User: The target is a DUF922 domain-containing protein from Flavobacteriaceae.

Target sequence: MPSSKSDYLLSHEQLHFDITELHARKLRKHLSHLSIDQLSKKPKEVLNSFYTKVEKERAAMQLQYDRETKHSLNKEAEAKWQLFVKEELQKLEDYQE

Starting nanobody, numbered sequentially: QVQLVESGGGLVQAGGSLRLSCVVSGSIPRQFIAGWYRQAPGKQRELVAAILSIGRPQYVDSVKGRFTISKDNAKKTVYLQMNSLKPEDTADYFCNLLILLGFFSLVWGQGTQVTVSS

This is the structural model for those sequences.
């Protein structure tokens, strides 16, 4: 638990980085399941389609996080978000760099 | 920015081996896919092997068991070990990287010729 207001705000900013890492893991998962057929044809286009979809999801989640926590002002929502993102990161642990 | 230099091609007799190297210069993002392609005279360029950013190699059926793609991160080098070479393997071999710089971009090398004599 943060022990001061500045530690709490740091933890809020840290979750923004965690949401970004979550979506980096989602992209790595897509990359790990590319088929020979996809690599043979138009791999740049396929990968950019994955990237665009994942980036749109990341941006939406970042906005929803700030909206629901009122930019760190709602501590109950903050705690729920921290648990949610931790659990989602753990599901994608194999795609950590 | 990012440049690729292939080497290791040449003339070899059927059944022989060659090791192709692809040295990457410049800063490489952590998210990349490396591949080897080949183009025989009069044919379209085709994928031979790829190694994904998390390390799993993939091969087309015609080279499985004979070719091995690998990488050495310290040397920034991607390799293609080619064993049990056949005349059908004669081609220009090209290394590429698919790298994330804002969006995924494709970078090619100049190629190295492999000729397998019967």
């Amino acid at each position: 638990m943060p022990s001061s207001k500045s530690d709490y705000l740091l933890s809020h900013e840290q979750l923004h980085f965690d949401i970004t890492e979550l979506h980096a893991r989602k992209l790595r998962k897509h990359l790990s399941h590319l088929s020979i057929d996809q690599l043979s044809k138009k791999p740049k286009e396929v990968l950019n389609s994955f990237y665009t979809k994942v980036e749109k999801e990341r941006a939406a989640m970042q906005l929803q996080y700030d909206r629901e926590t009122k930019h760190s002002l709602n501590k109950e929502a903050e705690a729920k978000w921290q648990l949610f993102v931790k659990e989602e990161l753990q599901k994608l642990e194999d795609y950590q760099e | 920015q990012v440049q690729l230099v292939e080497s290791g091609g040449g003339l070899v007799q059927a059944g022989g081996s060659l090791r192709l190297s692809c040295v990457v210069s410049g800063s490489i993002p952590r998210q990349f896919i490396a591949g080897w392609y080949r183009q025989a005279p009069g044919k379209q360029r085709e994928l031979v092997a790829a190694i994904l950013s998390i390390g799993r190699p993939q091969y087309v059926d015609s080279v499985k068991g004979r070719f091995t793609i690998s990488k050495d991160n310290a040397k920034k080098t991607v390799y293609l070990q080619m064993n049990s070479l056949k005349p059908e393997d004669t081609a220009d071999y090209f290394c590429n990287l698919l790298i994330l710089l804002g969006f995924f971009s494709l970078v090619w090398g100049q190629g190295t010729q492999v000729t397998v004599s019967s």

All structures and binding effects here are computed predictions, not experimental measurements.

Assume L101→G is introduced in the nanobody's CDR3, where leucine has no steady target contact. Is binding predicted to drop?

Model: Yes, it is predicted to drop, and no reliable pose emerges. Lost contacts don't explain this, though glycine may make the loop too flexible. The starting nanobody remains the template, the best design so far.

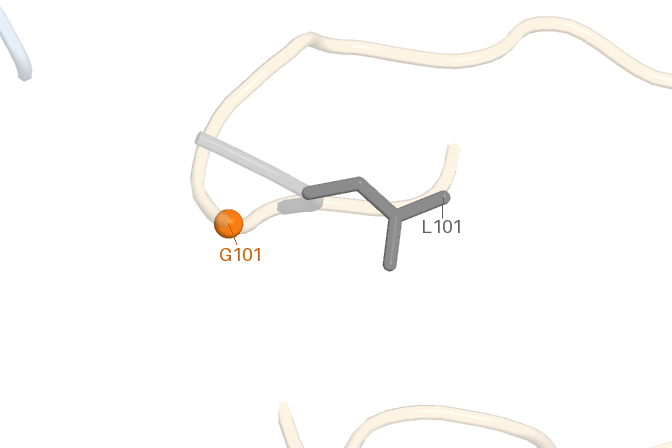
L101→G, with no target residue near enough to draw; close-ups show old side chains in gray, new ones in orange and target residues in blue. These views use one predicted model apiece and draw its polar contacts as dashes; the text counts only contacts that most of the models share.

User: CDR1's R30 forms a salt bridge with target E97. Is R30→H beneficial, detrimental or neutral?

Model: Neutral in the prediction, so the template stays. Histidine hydrogen-bonds to E97 and rests against it, which suggests that a full positive charge is unnecessary.

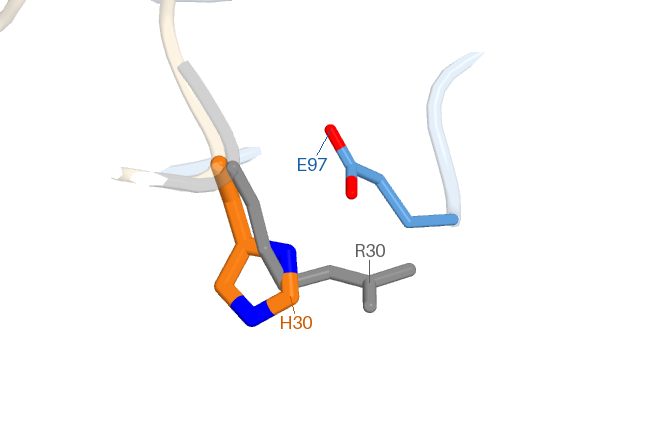
R30→H beside target E97.

User: Do R30→Y, Q58→F and F104→L together improve binding? R30 pairs with target E97, and CDR2's Q58 hydrogen-bonds to the target's L34 backbone. CDR3's F104 contacts target L27, L31, L47, N48 and Y51.

Model: No, predicted binding worsens, with no dependable pose, and none is kept. Shrinking the widely connected F104 is a plausible cause, but the mutations can't be separated.

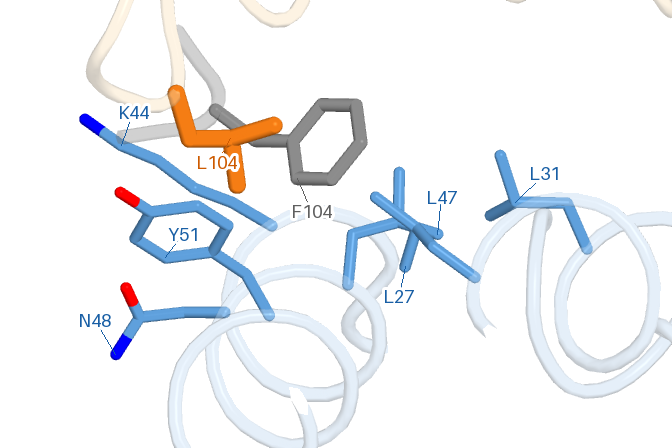
F104→L among target L27, L31, L47, N48 and Y51.

User: CDR3's L106 makes no lasting target contact. Is L106→E predicted to be the better binder?

Model: Yes, predicted better, and it becomes the template. Glutamate just reaches target K44, whose lysine may prefer a polar neighbor to leucine. Elsewhere, binder I33 meets target L39 and binder L52 meets target L31, while binder Y37 loses a hydrogen bond and F104 leaves target L27.

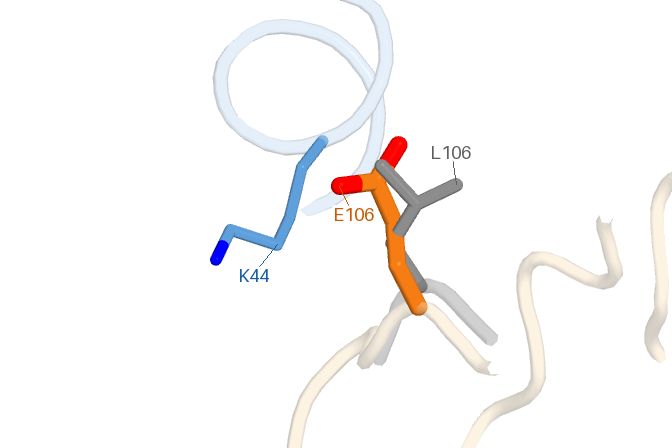
L106→E near target K44.

User: Suppose L52→T and I54→L in CDR2 join F103→W. L52 touches target L31, I54 touches target R28 and Y95, and F103 touches target N48 and Y51. Is binding expected to fall?

Model: No, it is expected to stay level, and the template is unchanged. T52 only grazes target L31 and S32, L54 adds target E97 to its partners, and W103 keeps the old contacts. Small gains and losses may cancel.

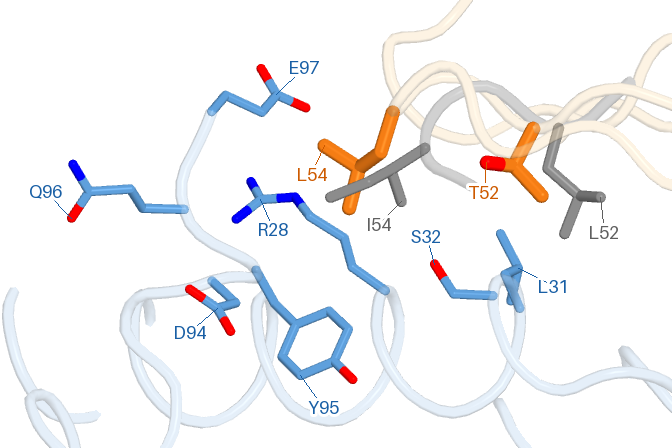
I54→L and L52→T with target R28, L31, S32, Y95 and E97.

User: How would you label S53→P, R56→V and Q58→T, all in CDR2? S53 and R56 lack steady contacts, while Q58 hydrogen-bonds to the target backbone at L34 and I36 and lies against I36.

Model: Beneficial, as modelled, and all three enter the template. P53 nestles against target R28 and L31, V56 brushes S32, and T58 retains I36 without the hydrogen bonds. Binder R30 loses its salt bridge to E97. Proline may stiffen the loop while adding nonpolar contact, but the credit belongs to the group.

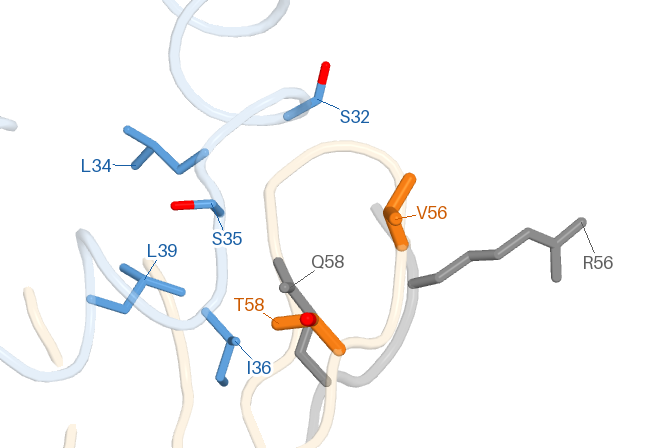
Q58→T and R56→V near target S32, L34, I36 and L39.

User: Binder F103 now only skims target N48. Does F103→Q make the nanobody stick better?

Model: No, predicted binding stays about where it was, as does the template. Glutamine skims N48 too, so this position probably sits at the rim and needs no aromatic ring.

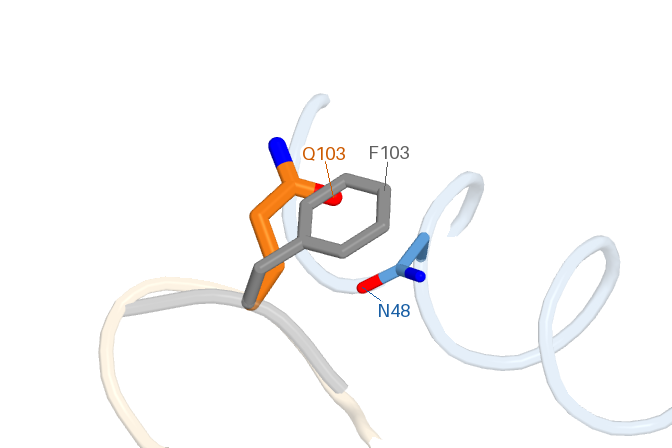
F103→Q beside target N48.

User: Binder L52 rests on target S32 and L39, while CDR3's G102 and S105 lightly touch target Y51 and K44, respectively. Is a design with L52→I, G102→Q and S105→F predicted to be better?

Model: No, predicted worse, so it is dropped. I52 loses L39, Q102 remains marginal, and F105 finds no steady partner. Binder P53 also leaves target R28, and F104 leaves target L31. The fit may loosen, though no single mutation can be blamed.

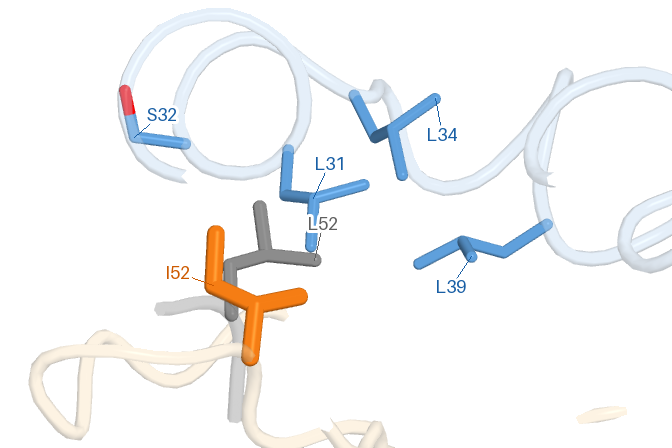
L52→I with target L31, S32, L34 and L39.

User: Assume Q31→I in CDR1, where glutamine grazes target A24 and R28. Does predicted binding drop?

Model: No, it is predicted to rise, and this design becomes the template. Isoleucine settles against target A24, L27 and R28. A nonpolar side chain likely suits this helical patch of alanine, leucine and arginine's hydrocarbon stem.

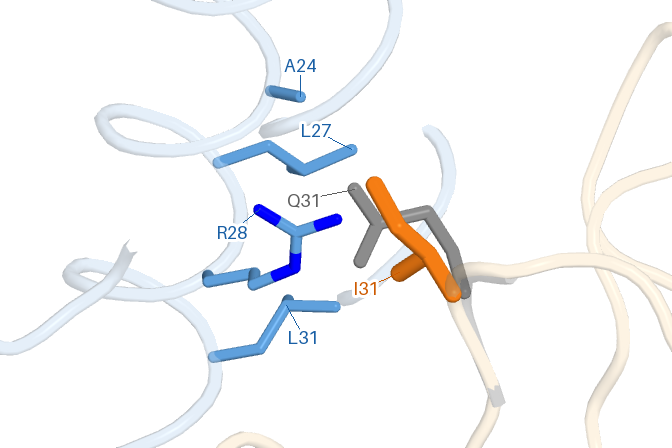
Q31→I with target A24, L27, R28 and L31.

User: Binder L52 now contacts only target S32. Which label fits L52→Y?

Model: Detrimental in the model, so leucine stays. Tyrosine reaches target L31, S32, L34 and L39 and hydrogen-bonds to the L34 backbone. However, binder I31 loses target R28, and I54 shifts from S32 to R28. The ring may be pushing its neighbors out of place.

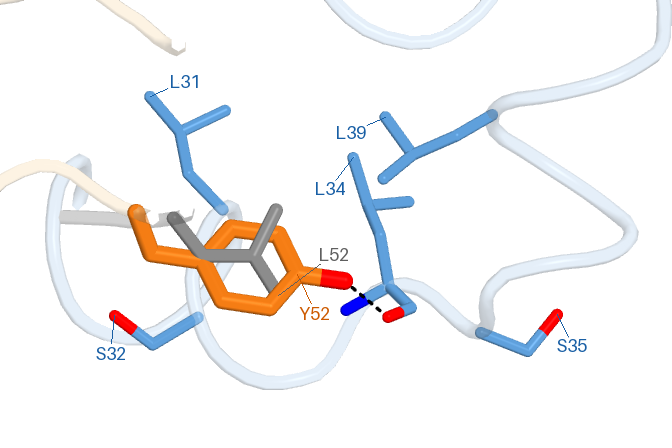
L52→Y among target L31, S32, L34 and L39.

User: Binder I54 lies against target S32 and Y95. Does I54→N strengthen binding?

Model: No, it is predicted to weaken binding and isn't kept. Asparagine hydrogen-bonds to S32 but gives up Y95, and binder P53 loses target R28. The hydrogen bonding apparently can't replace the nonpolar contact that isoleucine or leucine offers.

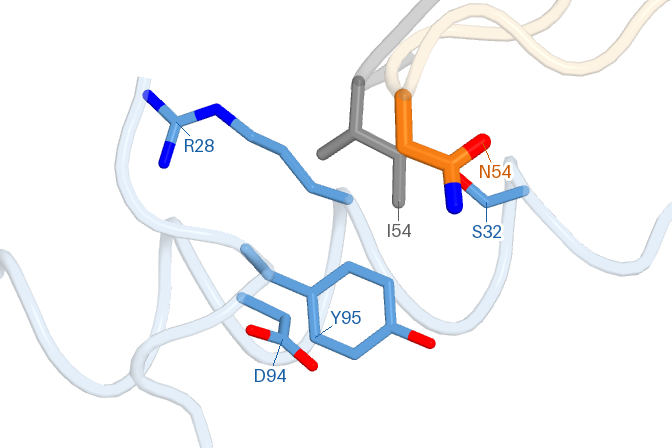
I54→N with target R28, S32 and Y95.

User: Binder R30 now forms a salt bridge with target E21 but sits near the similarly charged R28. Is R30→S predicted to bind better?

Model: No, predicted comparable, and the template keeps arginine. Serine makes only glancing contact with target R28 and E97. Removing an attraction and a repulsion together may leave little net change.

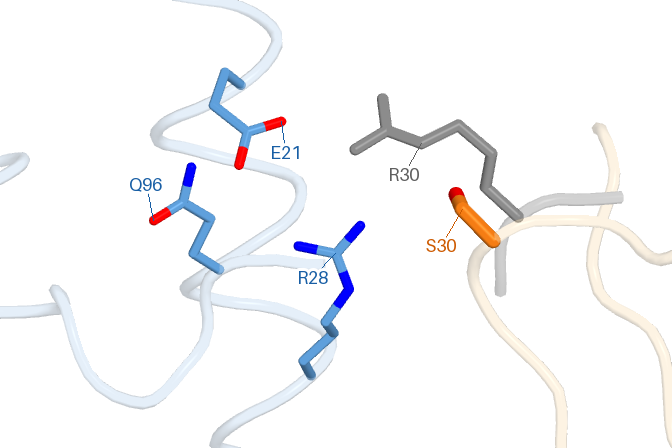
R30→S near target E21 and R28.

User: Binder T58 leans on target I36. With T58→Y, is binding expected to drop?

Model: Yes, it is expected to drop sharply, so threonine stays. Tyrosine spreads across target L34, S35, I36 and L39 and hydrogen-bonds to the L34 backbone, while framework V60 loses target I36. These mostly added contacts don't explain the fall. A ring may simply be too bulky, which would also fit the earlier design containing F58.

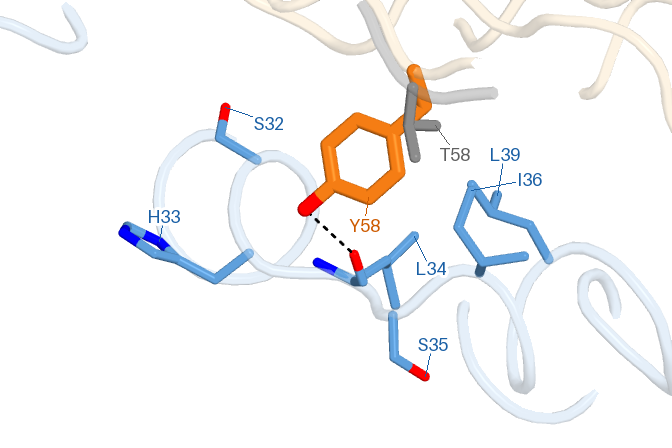
T58→Y beside target L34, S35, I36 and L39.

User: What label goes with I33→R, L52→H and L100→F together? CDR1's I33 touches target L47, L52 touches target S32, and CDR3's L100 touches target Y51.

Model: Strongly detrimental in the prediction, with no trustworthy pose, and all are discarded. Putting a charge against the target's nonpolar L47 could be costly, as could another ring at 52, but neither is isolated here.

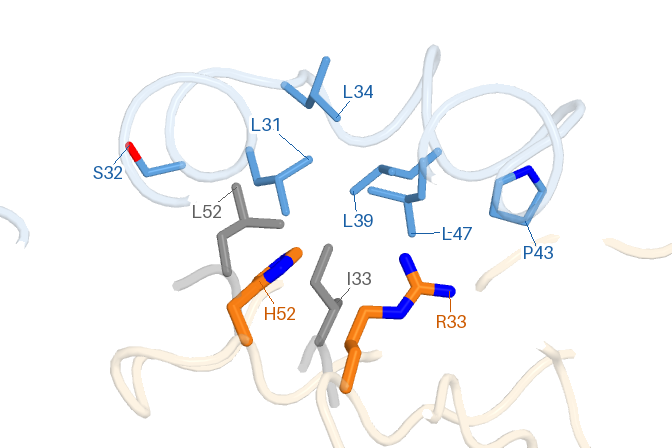
L52→H and I33→R with target L31, S32, L39 and L47.

User: Binder P53 sits against target R28 and L31. Does P53→W tighten binding?

Model: No, predicted binding is far worse, and proline stays. Tryptophan touches the same residues, but binder I31 loses target A24 and R28, and I54 loses S32. Despite some new contacts elsewhere, the large ring probably forces the neighboring loops into a poorer fit.

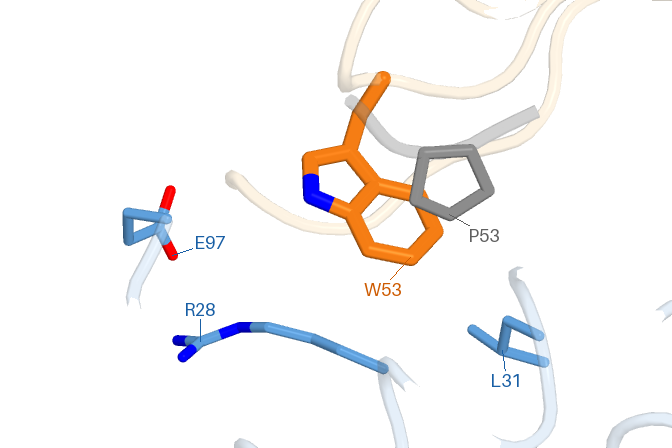
P53→W near target R28, L31 and E97, with the old binder overlaid on the new pose.

User: Is a design with I31→L, L100→N and F103→Y predicted to be better? Binder I31 contacts target A24, L27 and R28, L100 contacts target Y51, and F103 brushes target N48 and Y51.

Model: No, predicted similar, so the template stands. The binder's new L31 lies against the target's L27 and L31, N100 keeps Y51, and Y103 rests on N48. Leucine plausibly preserves the nonpolar role of position 31, though offsetting effects are possible.

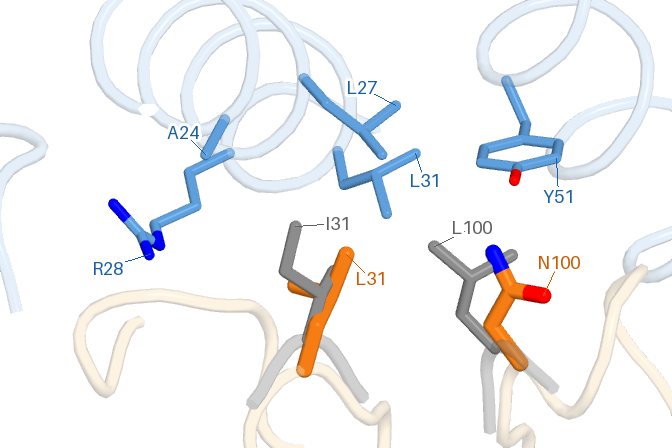
I31→L and L100→N with target A24, L27, R28, L31 and Y51.

User: Assume G102→R, where the binder's glycine just reaches target Y51. Is binding predicted to decline?

Model: No, it is predicted to hold steady, and glycine stays. Arginine also makes only slight contact with Y51, as glutamine did, so the side chain probably points mostly into solvent.

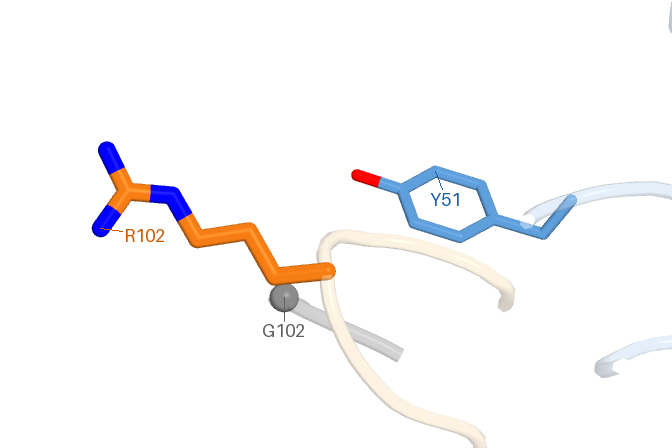
G102→R near target Y51.

User: Binder E106 now rests against target K44. Is E106→Q beneficial, detrimental or neutral?

Model: Neutral, as computed, so glutamate stays. Glutamine keeps the K44 contact, suggesting that the earlier gain over leucine owes more to polarity or shape than to negative charge.

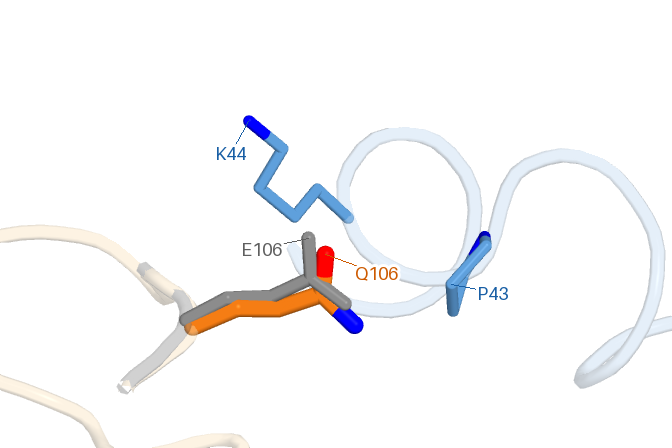
E106→Q with target P43 and K44.

User: Which design is best overall, and what does this target want from a binder?

Model: The best design carries Q31→I, S53→P, R56→V, Q58→T and L106→E. It is predicted to bind far better than the starting nanobody, with a confidently modelled interface.

Its sequence: QVQLVESGGGLVQAGGSLRLSCVVSGSIPRIFIAGWYRQAPGKQRELVAAILPIGVPTYVDSVKGRFTISKDNAKKTVYLQMNSLKPEDTADYFCNLLILLGFFSEVWGQGTQVTVSS

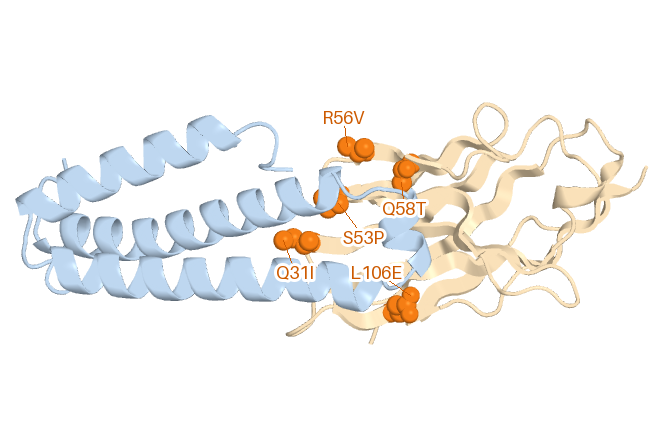
The final complex, with the target in pale blue, the binder in pale orange and side chains that differ from the start as orange spheres.

The predictions favor nonpolar side chains fitted closely to the target's helices. Binder F104 is the centerpiece, touching target L27, L31, L47, N48 and Y51 and hydrogen-bonding to N48 through its backbone, though it is never mutated alone. Around it, binder I33 and L98 contact target L47, and L100 contacts target Y51. Framework L47 and V60 cover target I36.

Binder position 31 does best with an aliphatic side chain facing target A24, L27 and R28. CDR2 favors proline at 53, a nonpolar residue at 54 against target Y95, and modest sizes such as leucine at 52 and threonine at 58. Position 106 suits glutamate or glutamine beside target K44, while 30, 102 and 103 tolerate quite different side chains.

The predictions disfavor glycine at 101, asparagine at 54 and large rings at 52, 53 or 58, even when these add contacts or hydrogen bonds.